A valine flanked by two arginines on one helix marks the centre of this site on an ABM domain-containing protein from Myxococcus. The binder is a nanobody, numbered sequentially along its chain. All structures and binding effects here are computed estimates, not measurements.

Target: MAVMVMVKLRSQSEYDAVARELVRRGVTSTALLSHVSAATDEGFLVVDIWPSRQAWEQFVSSKLEPCMKAVPGIARPEVRIFEAYNVGWPGRMAEAEEQPQAH

Starting binder: QVQLVESGGGLVRPGGSLRLSCAASGSVSNILAMGWYRQAPGKQRELVARIFSDGSPEYADSVKGRFTISRDNAKNAVYLQMNSLKPEDTAVYYCNAVGPRLRLESYWGQGTQVTVSS

The two are predicted to dock like this:
Amino acid sequence: MAVMVMVKLRSQSEYDAVARELVRRGVTSTALLSHVSAATDEGFLVVDIWPSRQAWEQFVSSKLEPCMKAVPGIARPEVRIFEAYNVGWPGRMAEAEEQPQAH
Amino acid sequence: QVQLVESGGGLVRPGGSLRLSCAASGSVSNILAMGWYRQAPGKQRELVARIFSDGSPEYADSVKGRFTISRDNAKNAVYLQMNSLKPEDTAVYYCNAVGPRLRLESYWGQGTQVTVSS
């Protein structure tokens, strides 16, 4: 079951530092379905869609948490996870056209 | 999709210079880093240099002071100026791009041969 994961960071600088560490460690792909990030009045917000809670937790333990620990002075982010009720994108229409349809 | 086209490889004598170029095309707006890796026969591919979108460069210790990476944001291109070349710099050099907005996907060029020999 897909999940929506919200990660609150203190700043874009923290986000960028973690992203650079992921690059340095050779993290080249993930099971992630969608990734959006933005500056907010409270800091920096990441909203992800993952195919399952387990896929997210595996990414955190094997890749993300080690990268974050390598960034000096980084605060532990607030993370909230929700089961997705509905997921839809314009790009899914293009992908659906490439798949066989039984109807 | 990001496509990378490398150029500038060749044969050069020890102490010589080469300039590698790599241009990115396609969905290029979200590239976090571009750079160069190299692979000599029988060895693992290794980082040579990379430059992040904020202009910050990183170099392998073996090339510091001899190689300079630079970028042209308008052309989505990265350049590697290689000076004081040594026989141990002989390898296939691959352009690499990494895009965080593309799920940290890594893209590779076809490679360009650099040979440093008398």

Initially, binder L32, R50, F52 and V98 surround that valine, target V23. Binder D54 and E58 form salt bridges with target R20 and R24, respectively, and CDR3 reaches the loop after the helix.

## Variant 1: R101L/L102F

R101L/L102F, placed in the starting design, favorably shifts predicted binding. Neither original CDR3 residue holds a steady contact. L101 now lies against target Y15, A19 and L22, while F102 nestles among target L22, L32, H35 and F59 and forms a backbone hydrogen bond with S29. Binder R103 loses its hydrogen bond to target L33. Covering this largely nonpolar patch probably helps, though neither edit can be credited alone. Both enter the baseline, the best design so far.

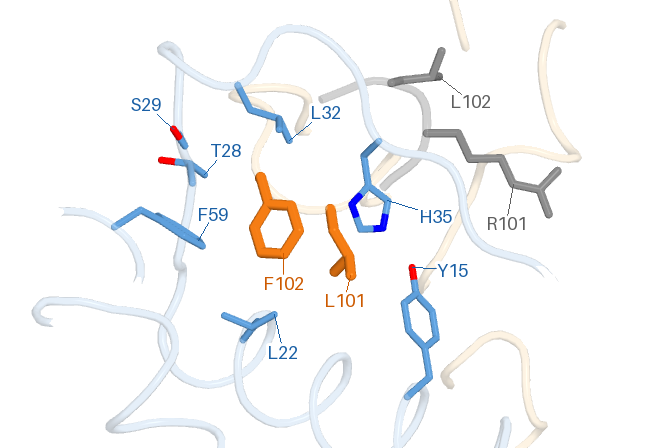
R101L/L102F near target Y15, L22, L32, H35 and F59, with the old binder overlaid on the new pose, old side chains gray, new ones orange and target residues blue. Each close-up shows one of several predicted models, with close polar atoms joined by dashes; the text counts only contacts that most of the models share.

## Variant 2: F102G

F102G is evaluated against the new baseline, and the prediction is neutral. Glycine gives up the ring's contacts but still hydrogen-bonds to target S29, and binder R103 gains a backbone bond there, which may compensate. F102 stays.

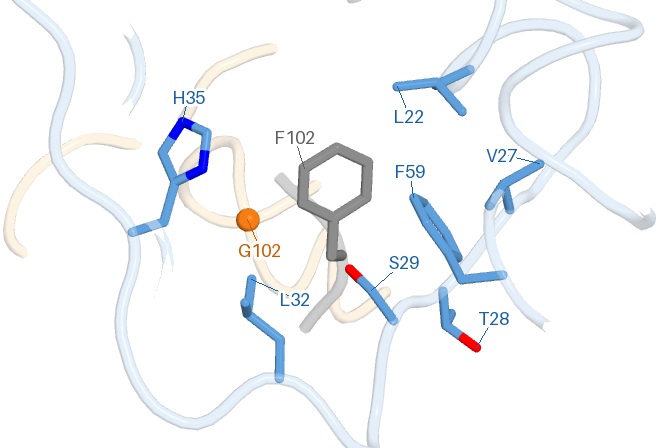
F102G beside target L22, S29, L32, H35 and F59.

## Variant 3: E58W

With E58W in place, the binder is predicted to underperform the baseline by far. E58, in CDR2, rests against target R24 and pairs with its charge. Tryptophan is bulky and cannot form that salt bridge, which may be why no reliable pose emerges. E58 stays.

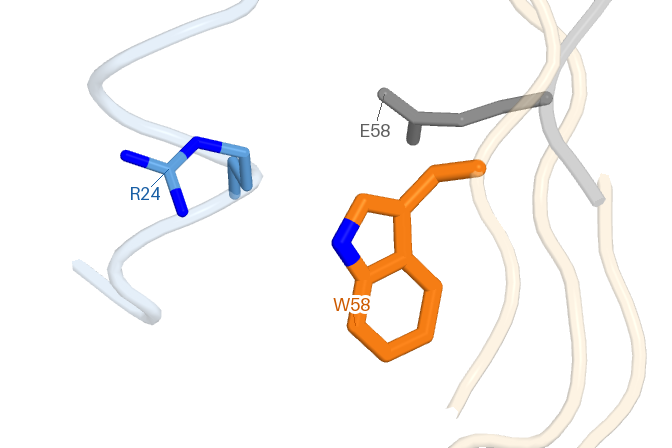
E58W beside target R24.

## Variant 4: L32M/F52V

Relative to the baseline, L32M/F52V makes a much poorer predicted binder. Binder L32 in CDR1 touches target V23, and F52 in CDR2 covers R20 and V23. The variant cannot be placed with confidence, and the effects of the edits cannot be separated. Both are dropped.

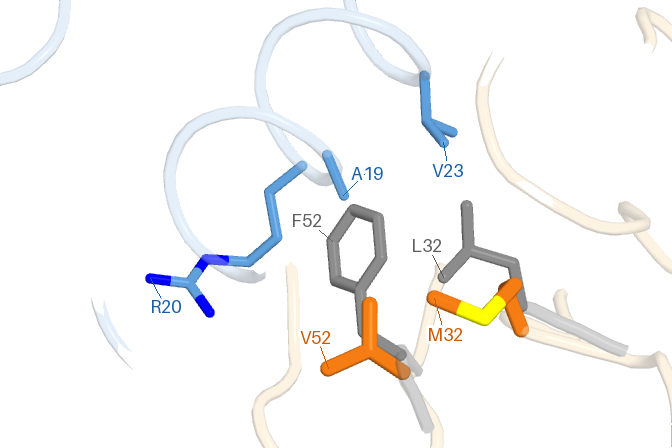
L32M/F52V overlaid on the earlier pose, near target A19, R20 and V23.

## Variant 5: F52L

For F52L against the baseline, the computed result is far worse. Leucine keeps the hydrophobic character but yields no dependable pose, suggesting that target R20 and V23 need the flat face of the phenyl ring. F52 stays.

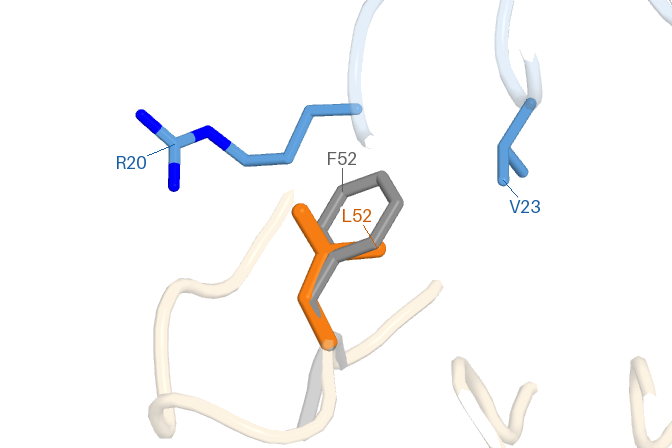
F52L overlaid on the earlier pose, near target R20 and V23.

## Variant 6: L101F

L101F leaves predicted binding about where it was. The ring keeps leucine's contacts with target Y15, A19 and L22 and adds H35, but the pose shifts and binder L104 leaves target T28. Gain and loss may cancel, and L101 stays.

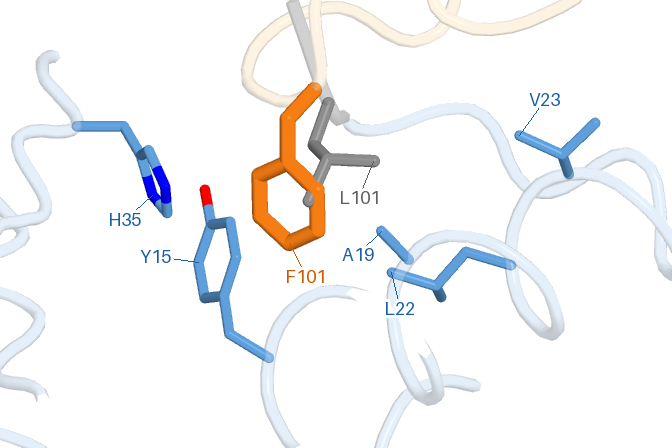
L101F among target Y15, A19, L22 and H35.

## Variant 7: S56V

S56V is assessed next, and the prediction is strongly favorable. Serine at this CDR2 position has no lasting contact, whereas valine leans on target R20. Binder D54 also settles against target D16 and R20, and L104 against G26, while R50 leaves V23. A nonpolar side chain plausibly suits the hydrocarbon stem of the arginine. S56V joins the baseline.

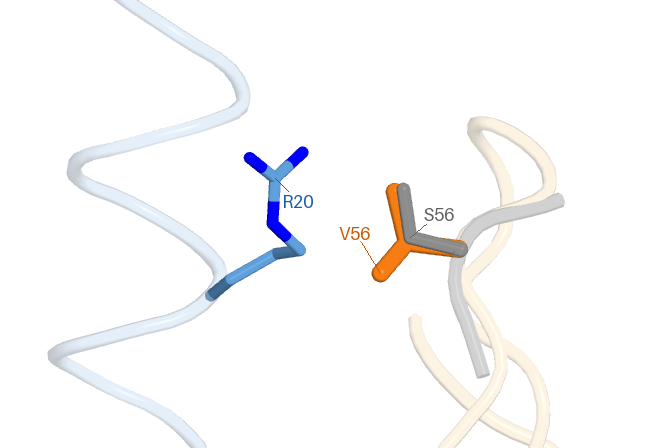
S56V beside target R20.

## Variant 8: L32K

With L32K in place, the binder is expected to outperform the baseline. Leucine sits against target V23, which lysine only grazes, so the contacts do not explain the gain. L32K is carried forward.

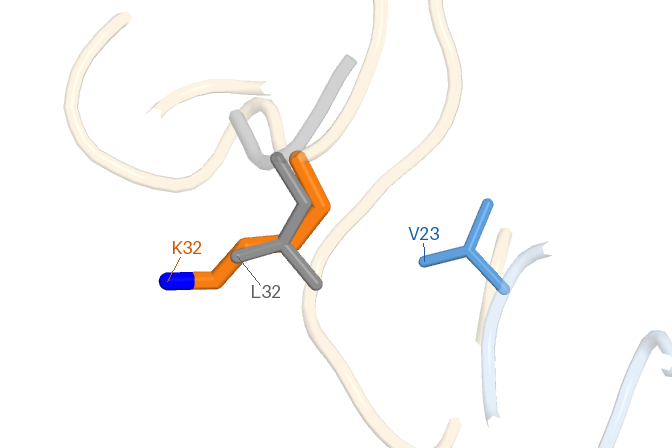
L32K beside target V23.

## Variant 9: F52Y/F102P

Relative to the baseline, F52Y/F102P makes a far weaker binder in the model. Tyrosine keeps target R20 and V23 but loses R24. Proline retains the S29 backbone bond and touches target L32 and H35, but not L22 or F59. Binder L101 also leaves L22, and D54 loosens against R20. New contacts, including a salt bridge from binder K32 to target D16, apparently cannot compensate. Either edit could be responsible, and neither is kept.

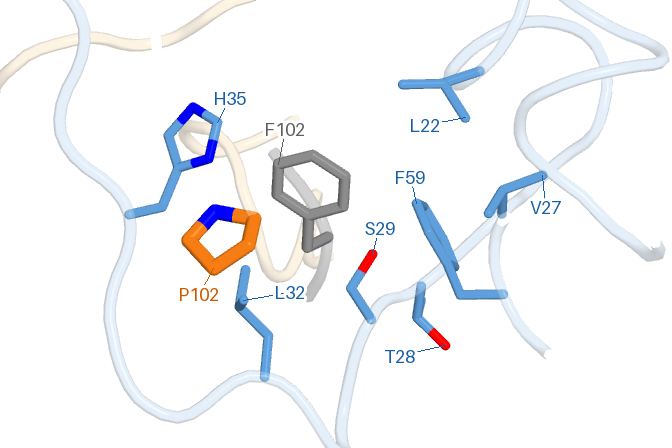
F102P near target L22, S29, L32, H35 and F59.

## Variant 10: F102G

For F102G against the present baseline, the computed result is far worse. Glycine now only brushes target S29 and L32, without the hydrogen bond. The pose shifts, and binder L104 trades target G26 and T28 for L22 and V27. The same edit is neutral before S56V and L32K, so losing the ring may be tolerable only where the backbone stays attached to S29. F102 stays.

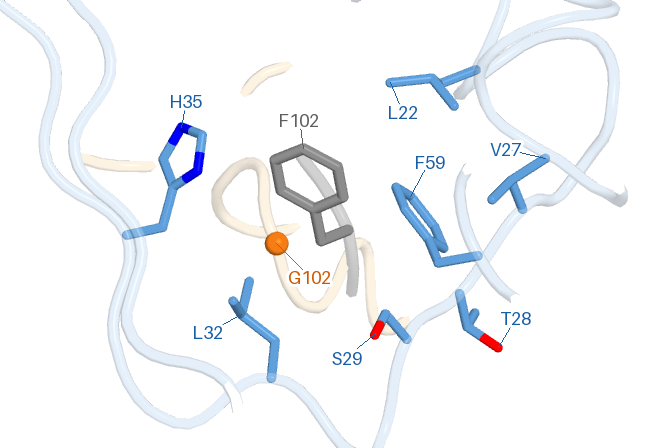
F102G near target L22, V27, T28, S29 and L32.

## Variant 11: F52Q

F52Q shifts predicted binding sharply for the worse. F52 spans target R20, V23 and R24, and a flexible, polar glutamine probably cannot replace its broad nonpolar surface. No trustworthy pose results, and the edit is dropped.

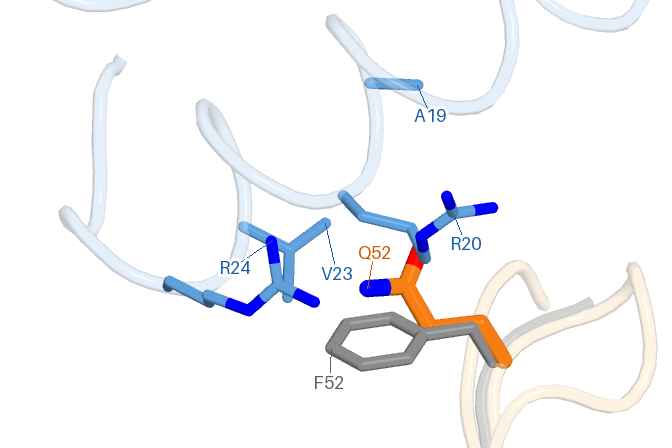
F52Q overlaid on the earlier pose, near target R20, V23 and R24.

## Variant 12: R103E

R103E is evaluated, and the predicted effect is neutral. Either residue at this CDR3 position only skims target T28, so the charge seems to matter little. R103 stays.

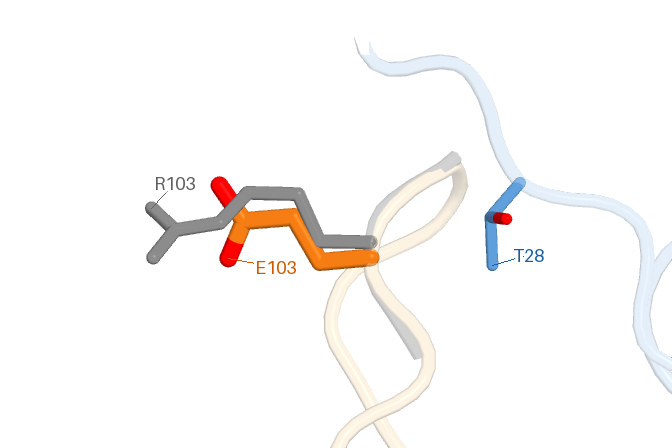
R103E beside target T28.

## Variant 13: F52T

With F52T in place, the binder is predicted to fall far below the baseline. Threonine is probably too short to cover target R20, V23 and R24 as the ring does, and the pose becomes uncertain. F52 stays.

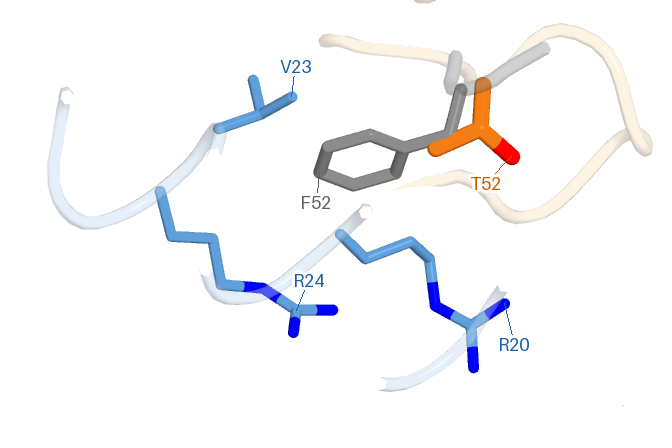
F52T overlaid on the earlier pose, near target R20, V23 and R24.

## Variant 14: V56F

Relative to the baseline, V56F makes a roughly equivalent predicted binder. Phenylalanine meets target R20 as valine does, while binder D54 loses some contact with that arginine. The extra bulk appears to add nothing, and V56 stays.

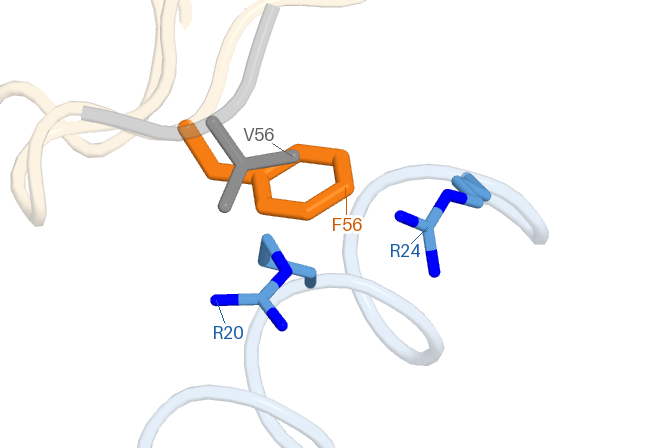
V56F near target R20 and R24.

## Variant 15: A33N/D54R

For A33N/D54R against the baseline, the computed result is far worse. Binder A33 in CDR1 lies at the fringe of target V23, and D54 pairs with target R20 despite the like charge of nearby D16. The variant has no reliable pose. Crowding near V23 and the lost salt bridge could each contribute, and both edits are dropped.

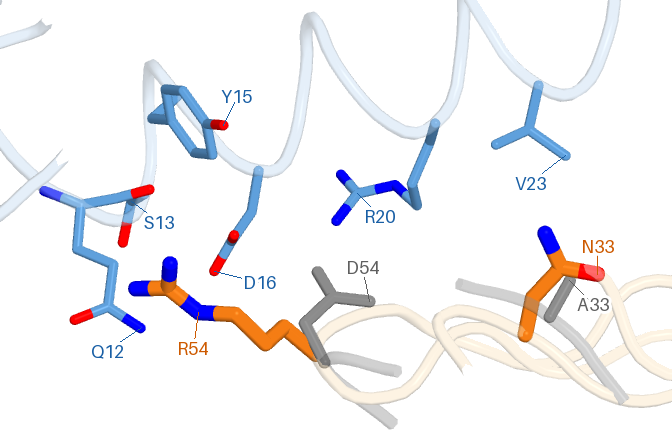
A33N/D54R overlaid on the earlier pose, near target D16, R20 and V23.

## Variant 16: F52R/D54Y

F52R/D54Y shifts predicted binding steeply downward. Together the edits remove the ring and the salt bridge that hold target R20, and put a positive charge near R20 and R24. Any of these changes could explain why the binder finds no convincing placement. Neither edit is kept.

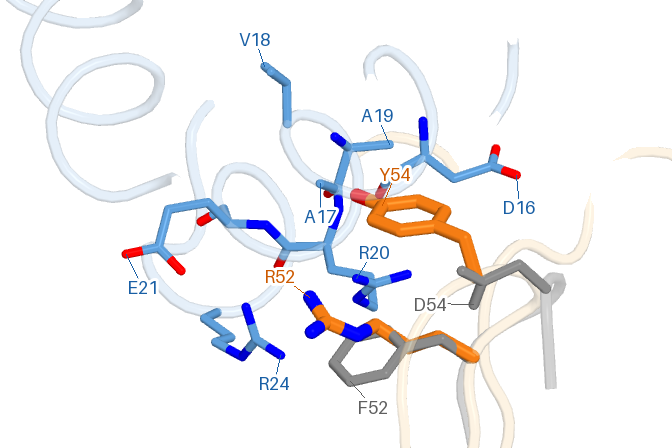
F52R/D54Y overlaid on the earlier pose, near target D16, R20 and R24.

## Variant 17: D54R

D54R is evaluated alone, and the prediction is unfavorable. Arginine forms a salt bridge with target D16 but gives up aspartate's contact and salt bridge with R20, apparently the more valuable partner. The loss is milder than with A33N/D54R, suggesting that A33N adds harm in that pair. D54 stays.

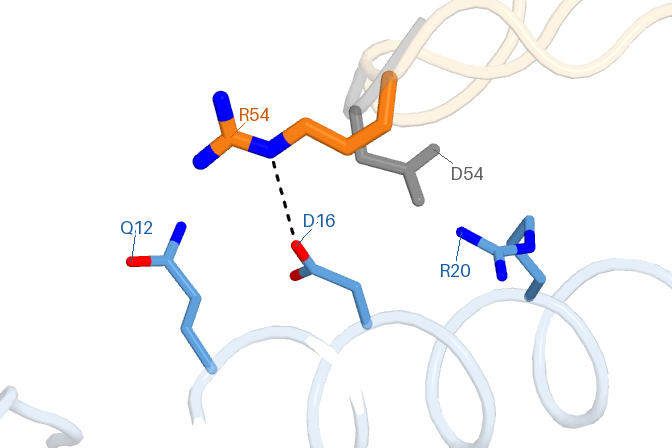
D54R near target Q12, D16 and R20.

## What the target wants

The best design carries L32K/S56V/R101L/L102F. It is predicted to bind far better than the start, with a confidently modelled interface.

Final binder: QVQLVESGGGLVRPGGSLRLSCAASGSVSNIKAMGWYRQAPGKQRELVARIFSDGVPEYADSVKGRFTISRDNAKNAVYLQMNSLKPEDTAVYYCNAVGPLFRLESYWGQGTQVTVSS

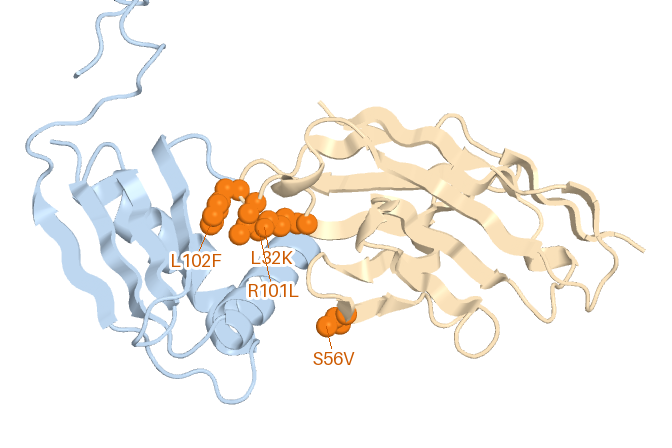
The final complex, with the target pale blue, the binder pale orange and side chains that differ from the start as orange spheres.

In CDR2, the predictions favor phenylalanine at 52 across target R20, V23 and R24, acidic residues at 54 and 58 to pair with the arginines, and a nonpolar residue at 56 against R20, where valine suffices. In CDR3, they favor leucine or phenylalanine at 101 against target A19 and L22, and phenylalanine at 102 among target L22, L32, H35 and F59, with its backbone bonded to S29. Binder L104, never varied, adds contact with target V23, G26 and T28. Lysine is preferred to leucine at binder position 32 for unclear reasons, and 103 tolerates either charge.

The predictions argue against replacing F52, since every variant that does so fares far worse, and against giving up either salt bridge to the target arginines. They also disfavor removing the ring at 102 from the final design, even though an earlier baseline tolerates its loss.